# Side-chain choices for a nanobody against Haloferax volcanii 6-phosphogluconate dehydrogenase

How does a binder grip a surface where charged side chains, exposed backbone and small greasy patches lie side by side? Covering the greasy parts is favorable, but a polar group that loses its water along the way needs a new partner. This site on the NAD(+)-dependent, decarboxylating 6-phosphogluconate dehydrogenase (gndA) of Haloferax volcanii poses that problem to a 127-residue nanobody.

Target sequence: MQLGVIGLGRMGRIVVDRVLDAGHEVVAFDLSAEAVAAAADAGAEPADSVADLVDRLGDDKRIWLMVPAGDAVDATLDDLDPHLDGDDVVVDGGNSHFEESVRRAEACSAAYLDCGTSGGPAGAELGFSLMVGGPQWAYDELTPVFDAVATGPDGHGHMGDSGSGHYVKMVHNGVEYALMQAYGEGFELLAEGRYDLDLESVAKTWNNGAVIRSWLLELCEEAFREEGSDLGDVDDHVAGGSTGTWTVQEALEQEVPVPLIYQSLAERFGSRADDRFSRRLANRLRYGFGRHEVARKDD

Starting nanobody: QVQLVETGGGLVQPGGSLRLSCTASGFTFSKYAMNWVRQAPGKGLEWLSLISWGGKNTHYADSVKGRFTISRDNAKNTLYLQMNSLQPDDTAVYFCARLTMKQNVYTSLRWVTFDVWGQGTQVTVSS

Folding the sequences together gives this model.
């Protein structure tokens, strides 16, 4: 089939390359001329605008968006909407908040599929895990594209109504935060514990038959291989957290307890501060209660 | 040496028009999306408009939509902003800026930023 792809960053290029490799045709556009030229070198048909991309597509347009979350999605939809009708399908493969995806689905003239995409840059070799929300018929129409982009026939699924794709992906990232924290704590205990361990070897051994095996653990093995068991000069400041924050906010709104996800997010926030008011006050209260257990500068 | 130079600012009466130009040098102008941004006295930066590298995709802030028109001439390495129906609120320093896309190596999150700026040109709308 013929697919339009707007947004040709690393992830968008993986979509283009995999769809082309499956024997489909791609029309590609990006705000970077270099990105468009690279996609064309790979076999895509270049477009020089959103309108040009739409003109090159046939009837029943199928368009995949891989643009930055936020205003870029809305601007792209504004450019597309005058050219779209109810027989067209737009896939939002980005990382938007699910409520934005619901709003966009209601406003879009085409059928709108919110597609949570997991796998990162490894998707080039392995394919992605795709969590798709929106109309069943639109999901079914795009199955050949999802087959090409996904890791395998079970690597994509229709989650439910509009917003459910980005919702399930959001919750996946919340779980990922908790797992990353749990692995981090376990390896820290091993690193600072009583034995002198090769943590690459530990991670490898665990990932070959232990019940906690995972892709995250495979990345732990790789990290210890590349940085050493002490993690070299890797900083302890952990950035990000927007999807984890969204997960916690949704959990609070739905009154579903997610204590491990809460705590993993709190640990990320704590990693960014060197001097915590709460700890200073707690320390001062220990002096007040314990009567000068640390030598005060009296004198 | 990568450089952007704005010209065409000046004093204009309310309801009047001006056309700003931005001449690019030191890079392949036709490969980059370009922007206009302004800064009114005592205020922060306000994004106004974007034009794609080929010139066929344009976007405008609500504050200028319908009054301002962005265009480019890739053969002359020049970006333009046609400003009509100018009002005192339009008084500002106007900058052209080159858009670039940044991407996190690990997460593949992508965002836009402006990596090259002109020195700015003053536009004053006053009776």
């Amino acid at each position: 089939m013929q697919l339009g792809v707007i947004g040709l960053g690393r992830m968008g290029r993986i979509v283009v390359d995999r769809v082309l490799d499956a024997g489909h045709e791609v029309v590609a556009f990006d705000l970077s001329a270099e990105a468009v030229a690279a996609a064309a070198d790979a076999g895509a048909e270049p477009a020089d605008s959103v309108a040009d991309l739409v003109d090159r597509l046939g009837d029943d347009k199928r368009i995949w968006l891989m643009v930055p979350a936020g205003d870029a999605v809305d601007a792209t939809l504004d450019d597309l909407d005058p050219h779209l009708d109810g027989d067209d399908v737009v896939v939002d493969g980005g990382n938007s908040h699910f409520e934005e995806s619901v709003r966009r689905a209601e406003a879009c003239s085409a059928a709108y599929l919110d597609c949570g995409t997991s796998g990162g840059p490894a998707g080039a070799e392995l394919g992605f895990s795709l969590m798709v929300g929106g109309p069943q018929w639109a999901y079914d129409e795009l199955t050949p594209v999802f087959d090409a982009v996904a890791t395998g026939p079970d690597g994509h699924g229709h989650m439910g109504d509009s917003g459910s794709g980005h919702y399930v992906k959001m919750v996946h990232n919340g779980v990922e935060y908790a797992l990353m924290q749990a692995y981090g704590e376990g390896f820290e205990l091993l690193a600072e514990g009583r034995y002198d361990l090769d943590l690459e070897s530990v991670a490898k051994t665990w990932n070959n038959g232990a019940v906690i095996r995972s892709w995250l653990l495979e990345l732990c093995e790789e990290a210890f291989r590349e940085e050493g068991s002490d993690l070299g000069d890797v900083d302890d400041h952990v950035a990000g957290g927007s999807t984890g924050t969204w997960t916690v906010q949704e959990a609070l709104e739905q009154e579903v307890p997610v204590p491990l996800i809460y705590q993993s997010l709190a640990e990320r926030f704590g990693s960014r501060a060197d001097d915590r008011f709460s700890r200073r006050l707690a320390n001062r209260l220990r002096y007040g209660f314990g009567r000068h257990e640390v030598a005060r500068k009296d004198d | 040496q990568v450089q952007l130079v704005e010209t065409g600012g000046g004093l204009v009466q309310p309801g009047g028009s001006l056309r700003l130009s931005c001449t690019a040098s030191g890079f392949t102008f036709s490969k980059y999306a370009m922007n206009w941004v302004r800064q009114a006295p005592g205020k922060g930066l306000e994004w106004l408009s974007l034009i794609s590298w080929g010139g066929k995709n344009t976007h405008y802030a609500d504050s200028v939509k319908g009054r301002f028109t962005i265009s480019r001439d890739n053969a002359k390495n020049t970006l333009y902003l046609q400003m009509n129906s100018l009002q005192p609120d339009d008084t500002a320093v106007y900058f052209c800026a080159r858009l670039t896309m940044k991407q996190n190596v690990y997460t593949s999150l992508r965002w836009v930023t402006f990596d090259v700026w002109g020195q700015g040109t003053q536009v004053t709308v006053s009776s």

All structures and changes in binding here are computed, and none is confirmed by measurement. Residues are numbered sequentially along each chain, not by an antibody scheme.

At the start, the nanobody's CDR2 loop lies against target Asp30 to Ala33, Asp48 to Val50, and the helix bearing Ala75 and Asp79. CDR3 reaches target Gly9 to Met11, Asp30 and Pro68, while CDR1 touches target Ala33. Each step edits the parent, meaning the best nanobody so far.

1. With asparagine in place of Arg110, does the nanobody bind more tightly than the parent does? No, it is predicted to bind less tightly, and the edit is dropped. In CDR3, Arg110 rests against target Gly9 and forms a salt bridge with target Asp30. The variant cannot be placed on the target with confidence, so its contacts are unknown. Asparagine may be too small to fill this space, though the step does not separate size from charge.

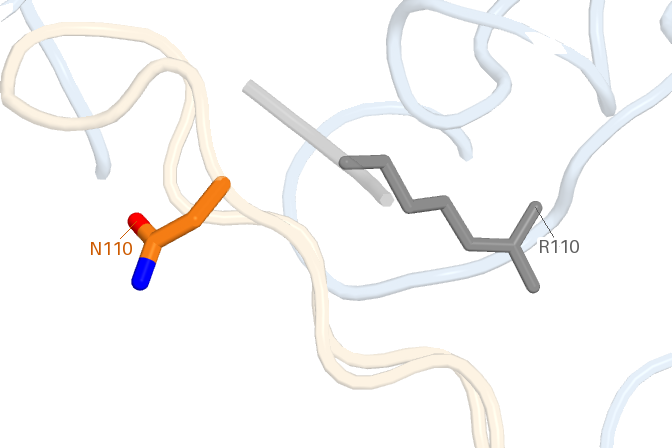
Asparagine in place of binder Arg110, with the old side chain gray and the new one orange; target residues, blue when present, are not drawn here. The close-ups each come from a single predicted structure, whose polar contacts are dashed; the discussion ignores those that don't recur across predictions.

2. Up, down or flat: where does binding go with histidine in place of Trp53? Down, by prediction, so the parent stays. This CDR2 tryptophan lies against target Leu31, Ser32, Ala33 and Asp48 and hydrogen-bonds to the backbone of target Asp30. No reliable complex emerges with histidine, whose smaller ring probably cannot cover the same surface while reaching that backbone.

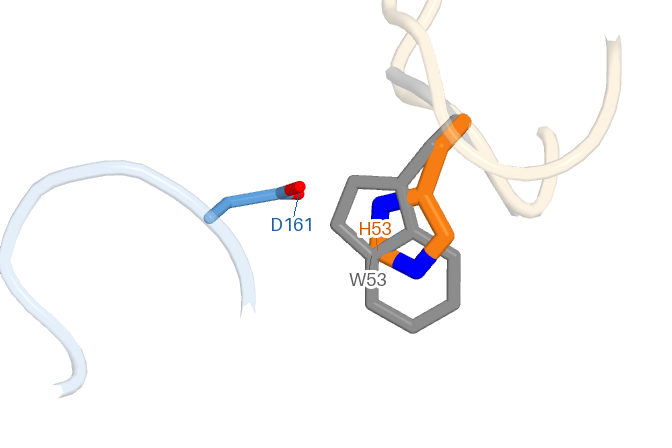
Histidine in place of binder Trp53, with target Asp161 drawn.

3. Could tyrosine in place of Val112 weaken the interaction? Unlikely; it is expected to strengthen it, and the variant becomes the parent. Valine at this CDR3 position has no lasting contact with the target, whereas tyrosine reaches target Leu31, Pro68 and Ala72. Binder Leu99 also gains contact with target Leu31, and binder Arg110 with target Pro68. The ring seems to fill a gap over a nonpolar patch and help its neighbors settle.

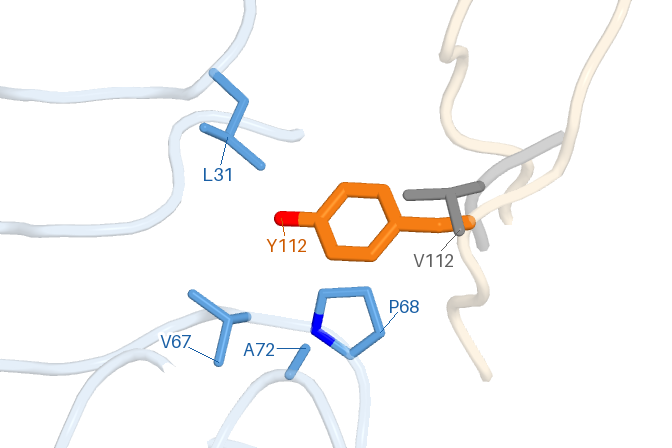
Tyrosine in place of binder Val112, with target Leu31, Val67, Pro68 and Ala72.

4. True or false: tyrosine in place of Trp53 makes the nanobody a weaker binder. True, it is predicted to be far weaker, and tryptophan stays. In this parent, Trp53 touches target Phe29 along with its earlier partners, while the tyrosine variant has no dependable binding position. Taken with histidine, this suggests that an aromatic ring alone is insufficient, and that the breadth of tryptophan's double ring and the placement of its NH group matter.

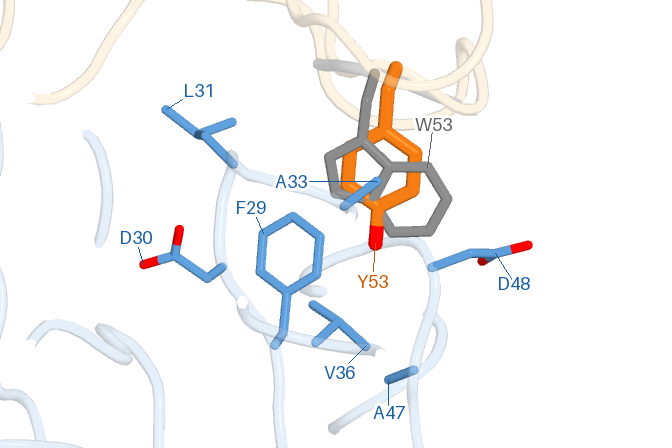
Tyrosine in place of binder Trp53, among target Phe29, Asp30, Leu31, Ala33, Val36 and Asp48.

5. Is a variant with tyrosine in place of Asn57 and tryptophan in place of Gln103 an improvement on the parent? No, the prediction is a large setback, and neither edit is kept. Asn57 in CDR2 sits against target Ser49 and Val50, hydrogen-bonding to the latter's backbone and to target Asp79. Gln103 in CDR3 leans on target Arg10. The variant's placement is uncertain. Bulky rings may crowd these polar spots, but either edit could be responsible.

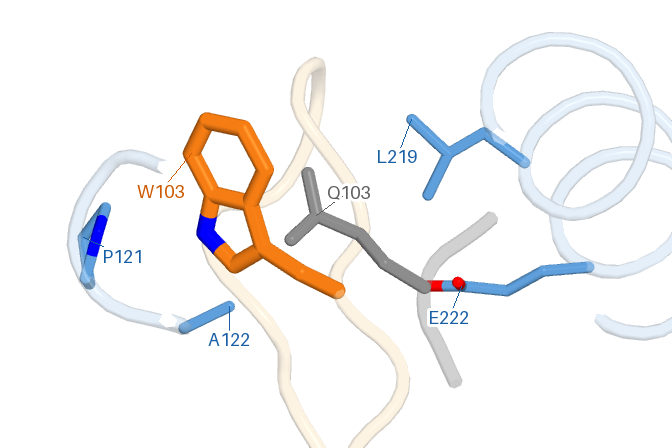
Tryptophan in place of binder Gln103, with target Pro121, Ala122, Leu219 and Glu222.

6. Does aspartate in place of Tyr112 give tighter binding than the parent's? No, computed binding is much looser, so tyrosine remains. The tyrosine covers target Leu31, Pro68 and Ala72, and with aspartate no trustworthy complex is found. A short, charged side chain is probably a poor match for that nonpolar patch, and valine's lack of contact suggests that reach matters too.

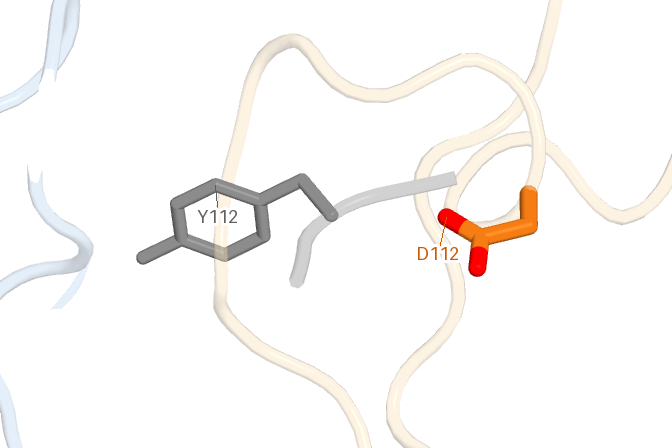
Aspartate in place of binder Tyr112, with no target residue drawn.

7. With arginine in place of Met101, is binding up, down or flat? Sharply down in the prediction, and the edit is discarded. In the parent, this CDR3 methionine lies against target Gly9; the arginine variant cannot be positioned reliably. A glycine surface allows close approach, which may suit a flexible, nonpolar side chain better than a large charged group that is costly to strip of water.

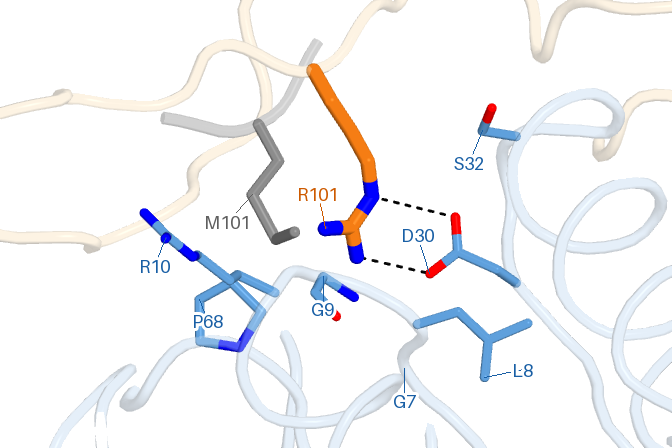
Arginine in place of binder Met101, with target Gly7 to Arg10, Asp30, Ser32 and Pro68.

8. Could glutamate in place of Gln103, together with proline in place of Val105, weaken the interaction? Unlikely; the pair is predicted to strengthen it greatly, and both edits enter the parent. Glutamate keeps glutamine's contact with target Arg10 and adds a hydrogen bond to that residue's backbone. Val105 only grazes target Arg10 and Pro121, whereas Pro105 hydrogen-bonds to Arg10 through its own backbone. A negative charge near arginine and a stiffer CDR3 could each help, but this step cannot divide the credit.

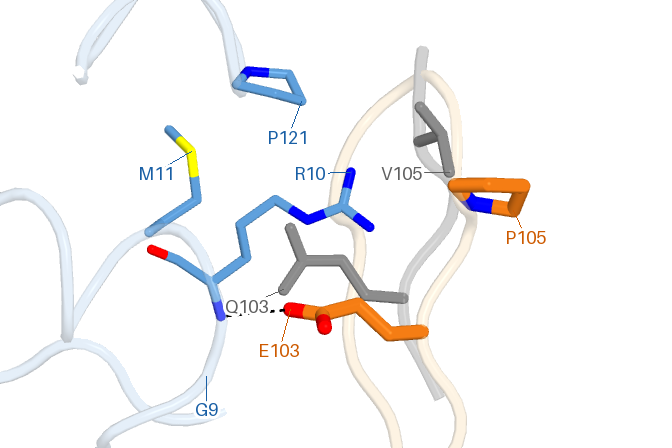
Glutamate in place of binder Gln103 and proline in place of Val105, with target Gly9, Arg10, Met11 and Pro121.

9. True or false: aspartate in place of Trp53, with valine in place of Pro105, makes a weaker binder. True, the modelled binding is far weaker, and the parent stands. The edits replace the ring spread over target Phe29 to Ala33 and the proline bonded to target Arg10, and no convincing arrangement results. Earlier steps make the loss of tryptophan a likely cause, and target Asp30 and Asp48 may repel the new aspartate, but valine's share is unknown.

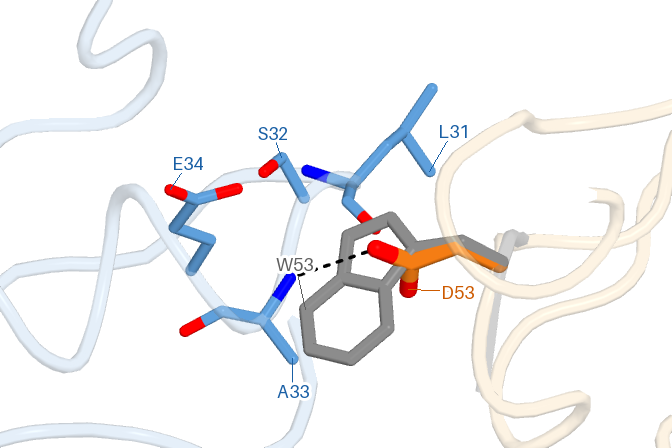
Aspartate in place of binder Trp53, with target Leu31, Ser32, Ala33 and Glu34.

10. Does lysine in place of Asn57, with valine in place of Pro105, improve on the parent? No, predicted binding falls a long way, and both edits are dropped. In the parent, Asn57 bonds to target Asp79 and the Val50 backbone, and Pro105 to target Arg10; the variant's contacts cannot be assigned. Lysine might look attractive near an aspartate, but it is longer than asparagine and its side chain can only donate hydrogen bonds. That mismatch is plausible, though not isolated from the valine edit.

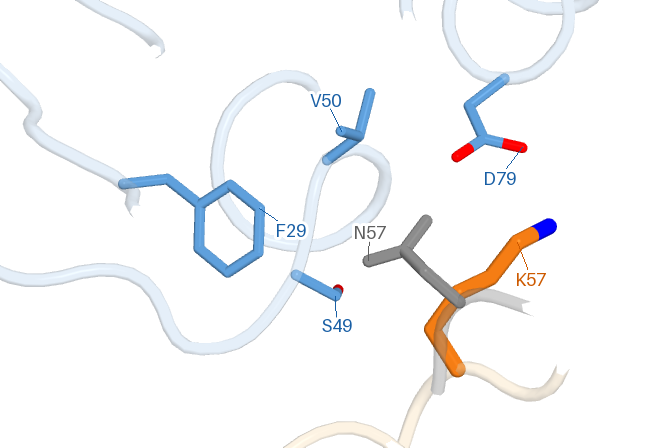
Lysine in place of binder Asn57, with target Phe29, Ser49, Val50 and Asp79.

11. With phenylalanine in place of both Ser108 and Arg110, does the nanobody bind more tightly? No, it is predicted to bind about as tightly, so the parent is retained. In CDR3, Ser108 touches target Met11, while Phe108 also reaches target Arg10, Ile14 and Pro121. Phe110 keeps arginine's contacts with target Gly9 and Pro68 and adds Val67, but gives up the salt bridge to Asp30. Binder Tyr112 now hydrogen-bonds to that aspartate, and binder Glu103 forms a salt bridge with target Arg10. Meanwhile, binder Trp53 and Lys56 lose packing against target Ser32 and Asp48, respectively. Gains and losses appear to cancel.

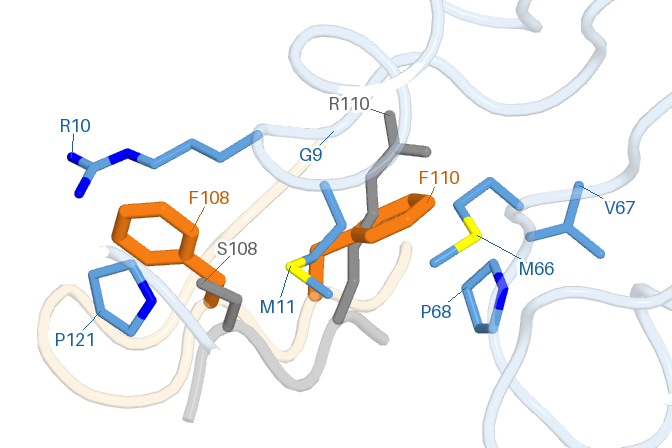
Phenylalanine in place of binder Ser108 and Arg110, with target Gly9 to Met11, Met66 to Pro68, and Pro121.

12. Up, down or flat: what follows from arginine in place of His59 and glycine in place of Ser108? Predicted binding goes up, and both edits are carried forward. In CDR2, Arg59 keeps histidine's contact with target Ala75 and turns a hydrogen bond with target Asp79 into a salt bridge. Gly108 only brushes target Met11 and Pro121, where serine rested on Met11. Binder Lys56 also loses contact with target Ser49, and binder Arg110 with target Pro68. The new charge pair is a plausible source of the gain, although glycine's flexibility may contribute.

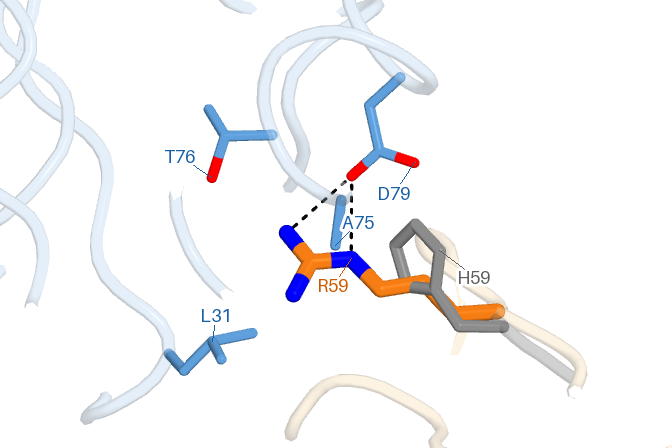
Arginine in place of binder His59, with target Leu31, Ala75, Thr76 and Asp79.

13. Could aspartate in place of Glu103 and histidine in place of Arg110 weaken the interaction? Unlikely; it is expected to stay similar, and the parent is unchanged. Asp103 trades glutamate's packing and backbone hydrogen bond at target Arg10 for a salt bridge. His110 lies against target Gly9, Val67 and Pro68 without arginine's bridge to Asp30, which again gains a hydrogen bond from binder Tyr112. Binder Met101 picks up target Gly9, while binder Lys31 and Trp53 lose target Ala33 and Phe29, respectively. A ring at position 110, aided by Tyr112, may compensate in a way that asparagine in the starting design cannot.

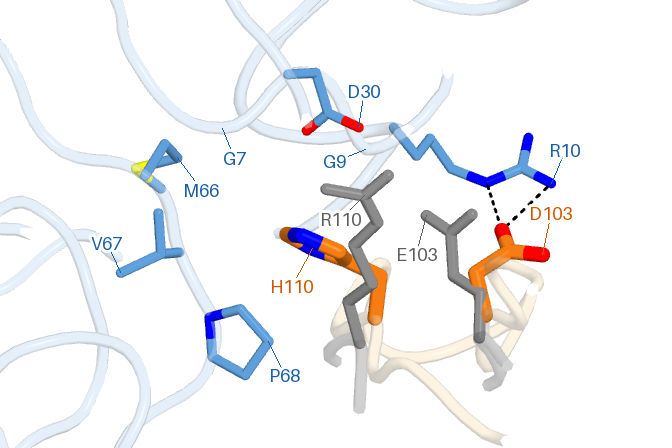
Aspartate in place of binder Glu103 and histidine in place of Arg110, with target Gly9, Arg10, Asp30, Val67 and Pro68.

14. True or false: glutamine in place of Pro105 makes a weaker binder. False; computed binding barely shifts, and proline stays. Both residues hydrogen-bond to target Arg10 through their backbone, so proline's rigid ring appears unnecessary for that contact in this parent.

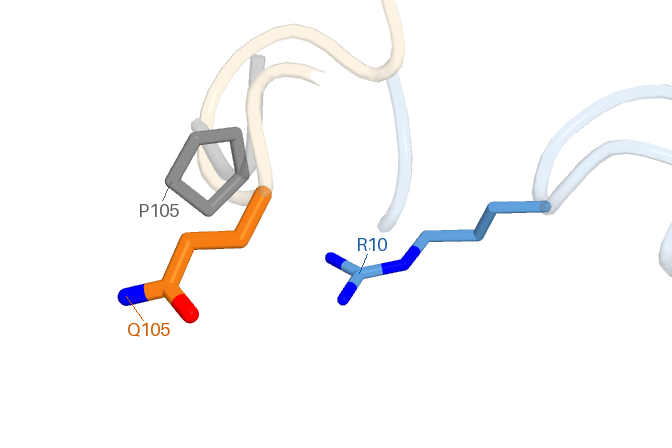
Glutamine in place of binder Pro105, with target Arg10.

The best design overall comes from step 12 and is predicted to bind far better than the start, with a confidently modelled interface. It carries Arg59, Glu103, Pro105, Gly108 and Tyr112.

Final nanobody: QVQLVETGGGLVQPGGSLRLSCTASGFTFSKYAMNWVRQAPGKGLEWLSLISWGGKNTRYADSVKGRFTISRDNAKNTLYLQMNSLQPDDTAVYFCARLTMKENPYTGLRWYTFDVWGQGTQVTVSS

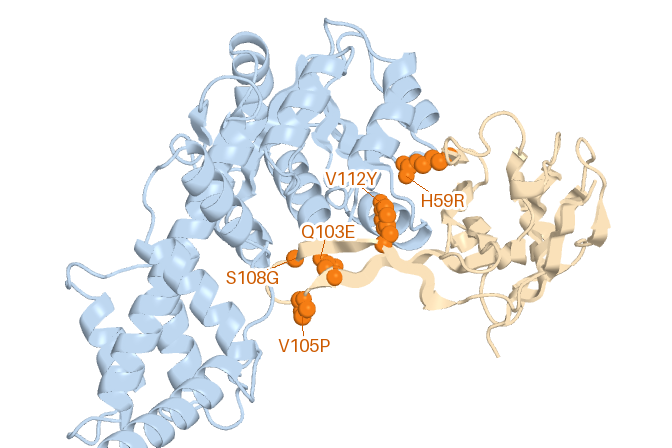
The whole final complex, with the target pale blue, the binder pale orange and the side chains that differ from the start as orange spheres.

What does this target want from a binder? The predictions favor two aromatic anchors: tryptophan at binder position 53, spread over target Phe29 to Ala33, and tyrosine at 112, covering target Leu31, Pro68 and Ala72. Around them they favor matched polar groups, with binder Asn57 and Arg59 facing target Asp79, and with an acidic residue at 103 and the backbone of proline or glutamine at 105 holding target Arg10. Binder position 110 suits arginine paired with target Asp30, though phenylalanine and histidine hold level alongside their companion edits. Position 108 appears tolerant of very different sizes.

The predictions argue against smaller residues at 53, aspartate at 112, asparagine at 110 and arginine in place of Met101. Long or bulky residues at 57 also look unfavorable, although that evidence comes only from paired edits.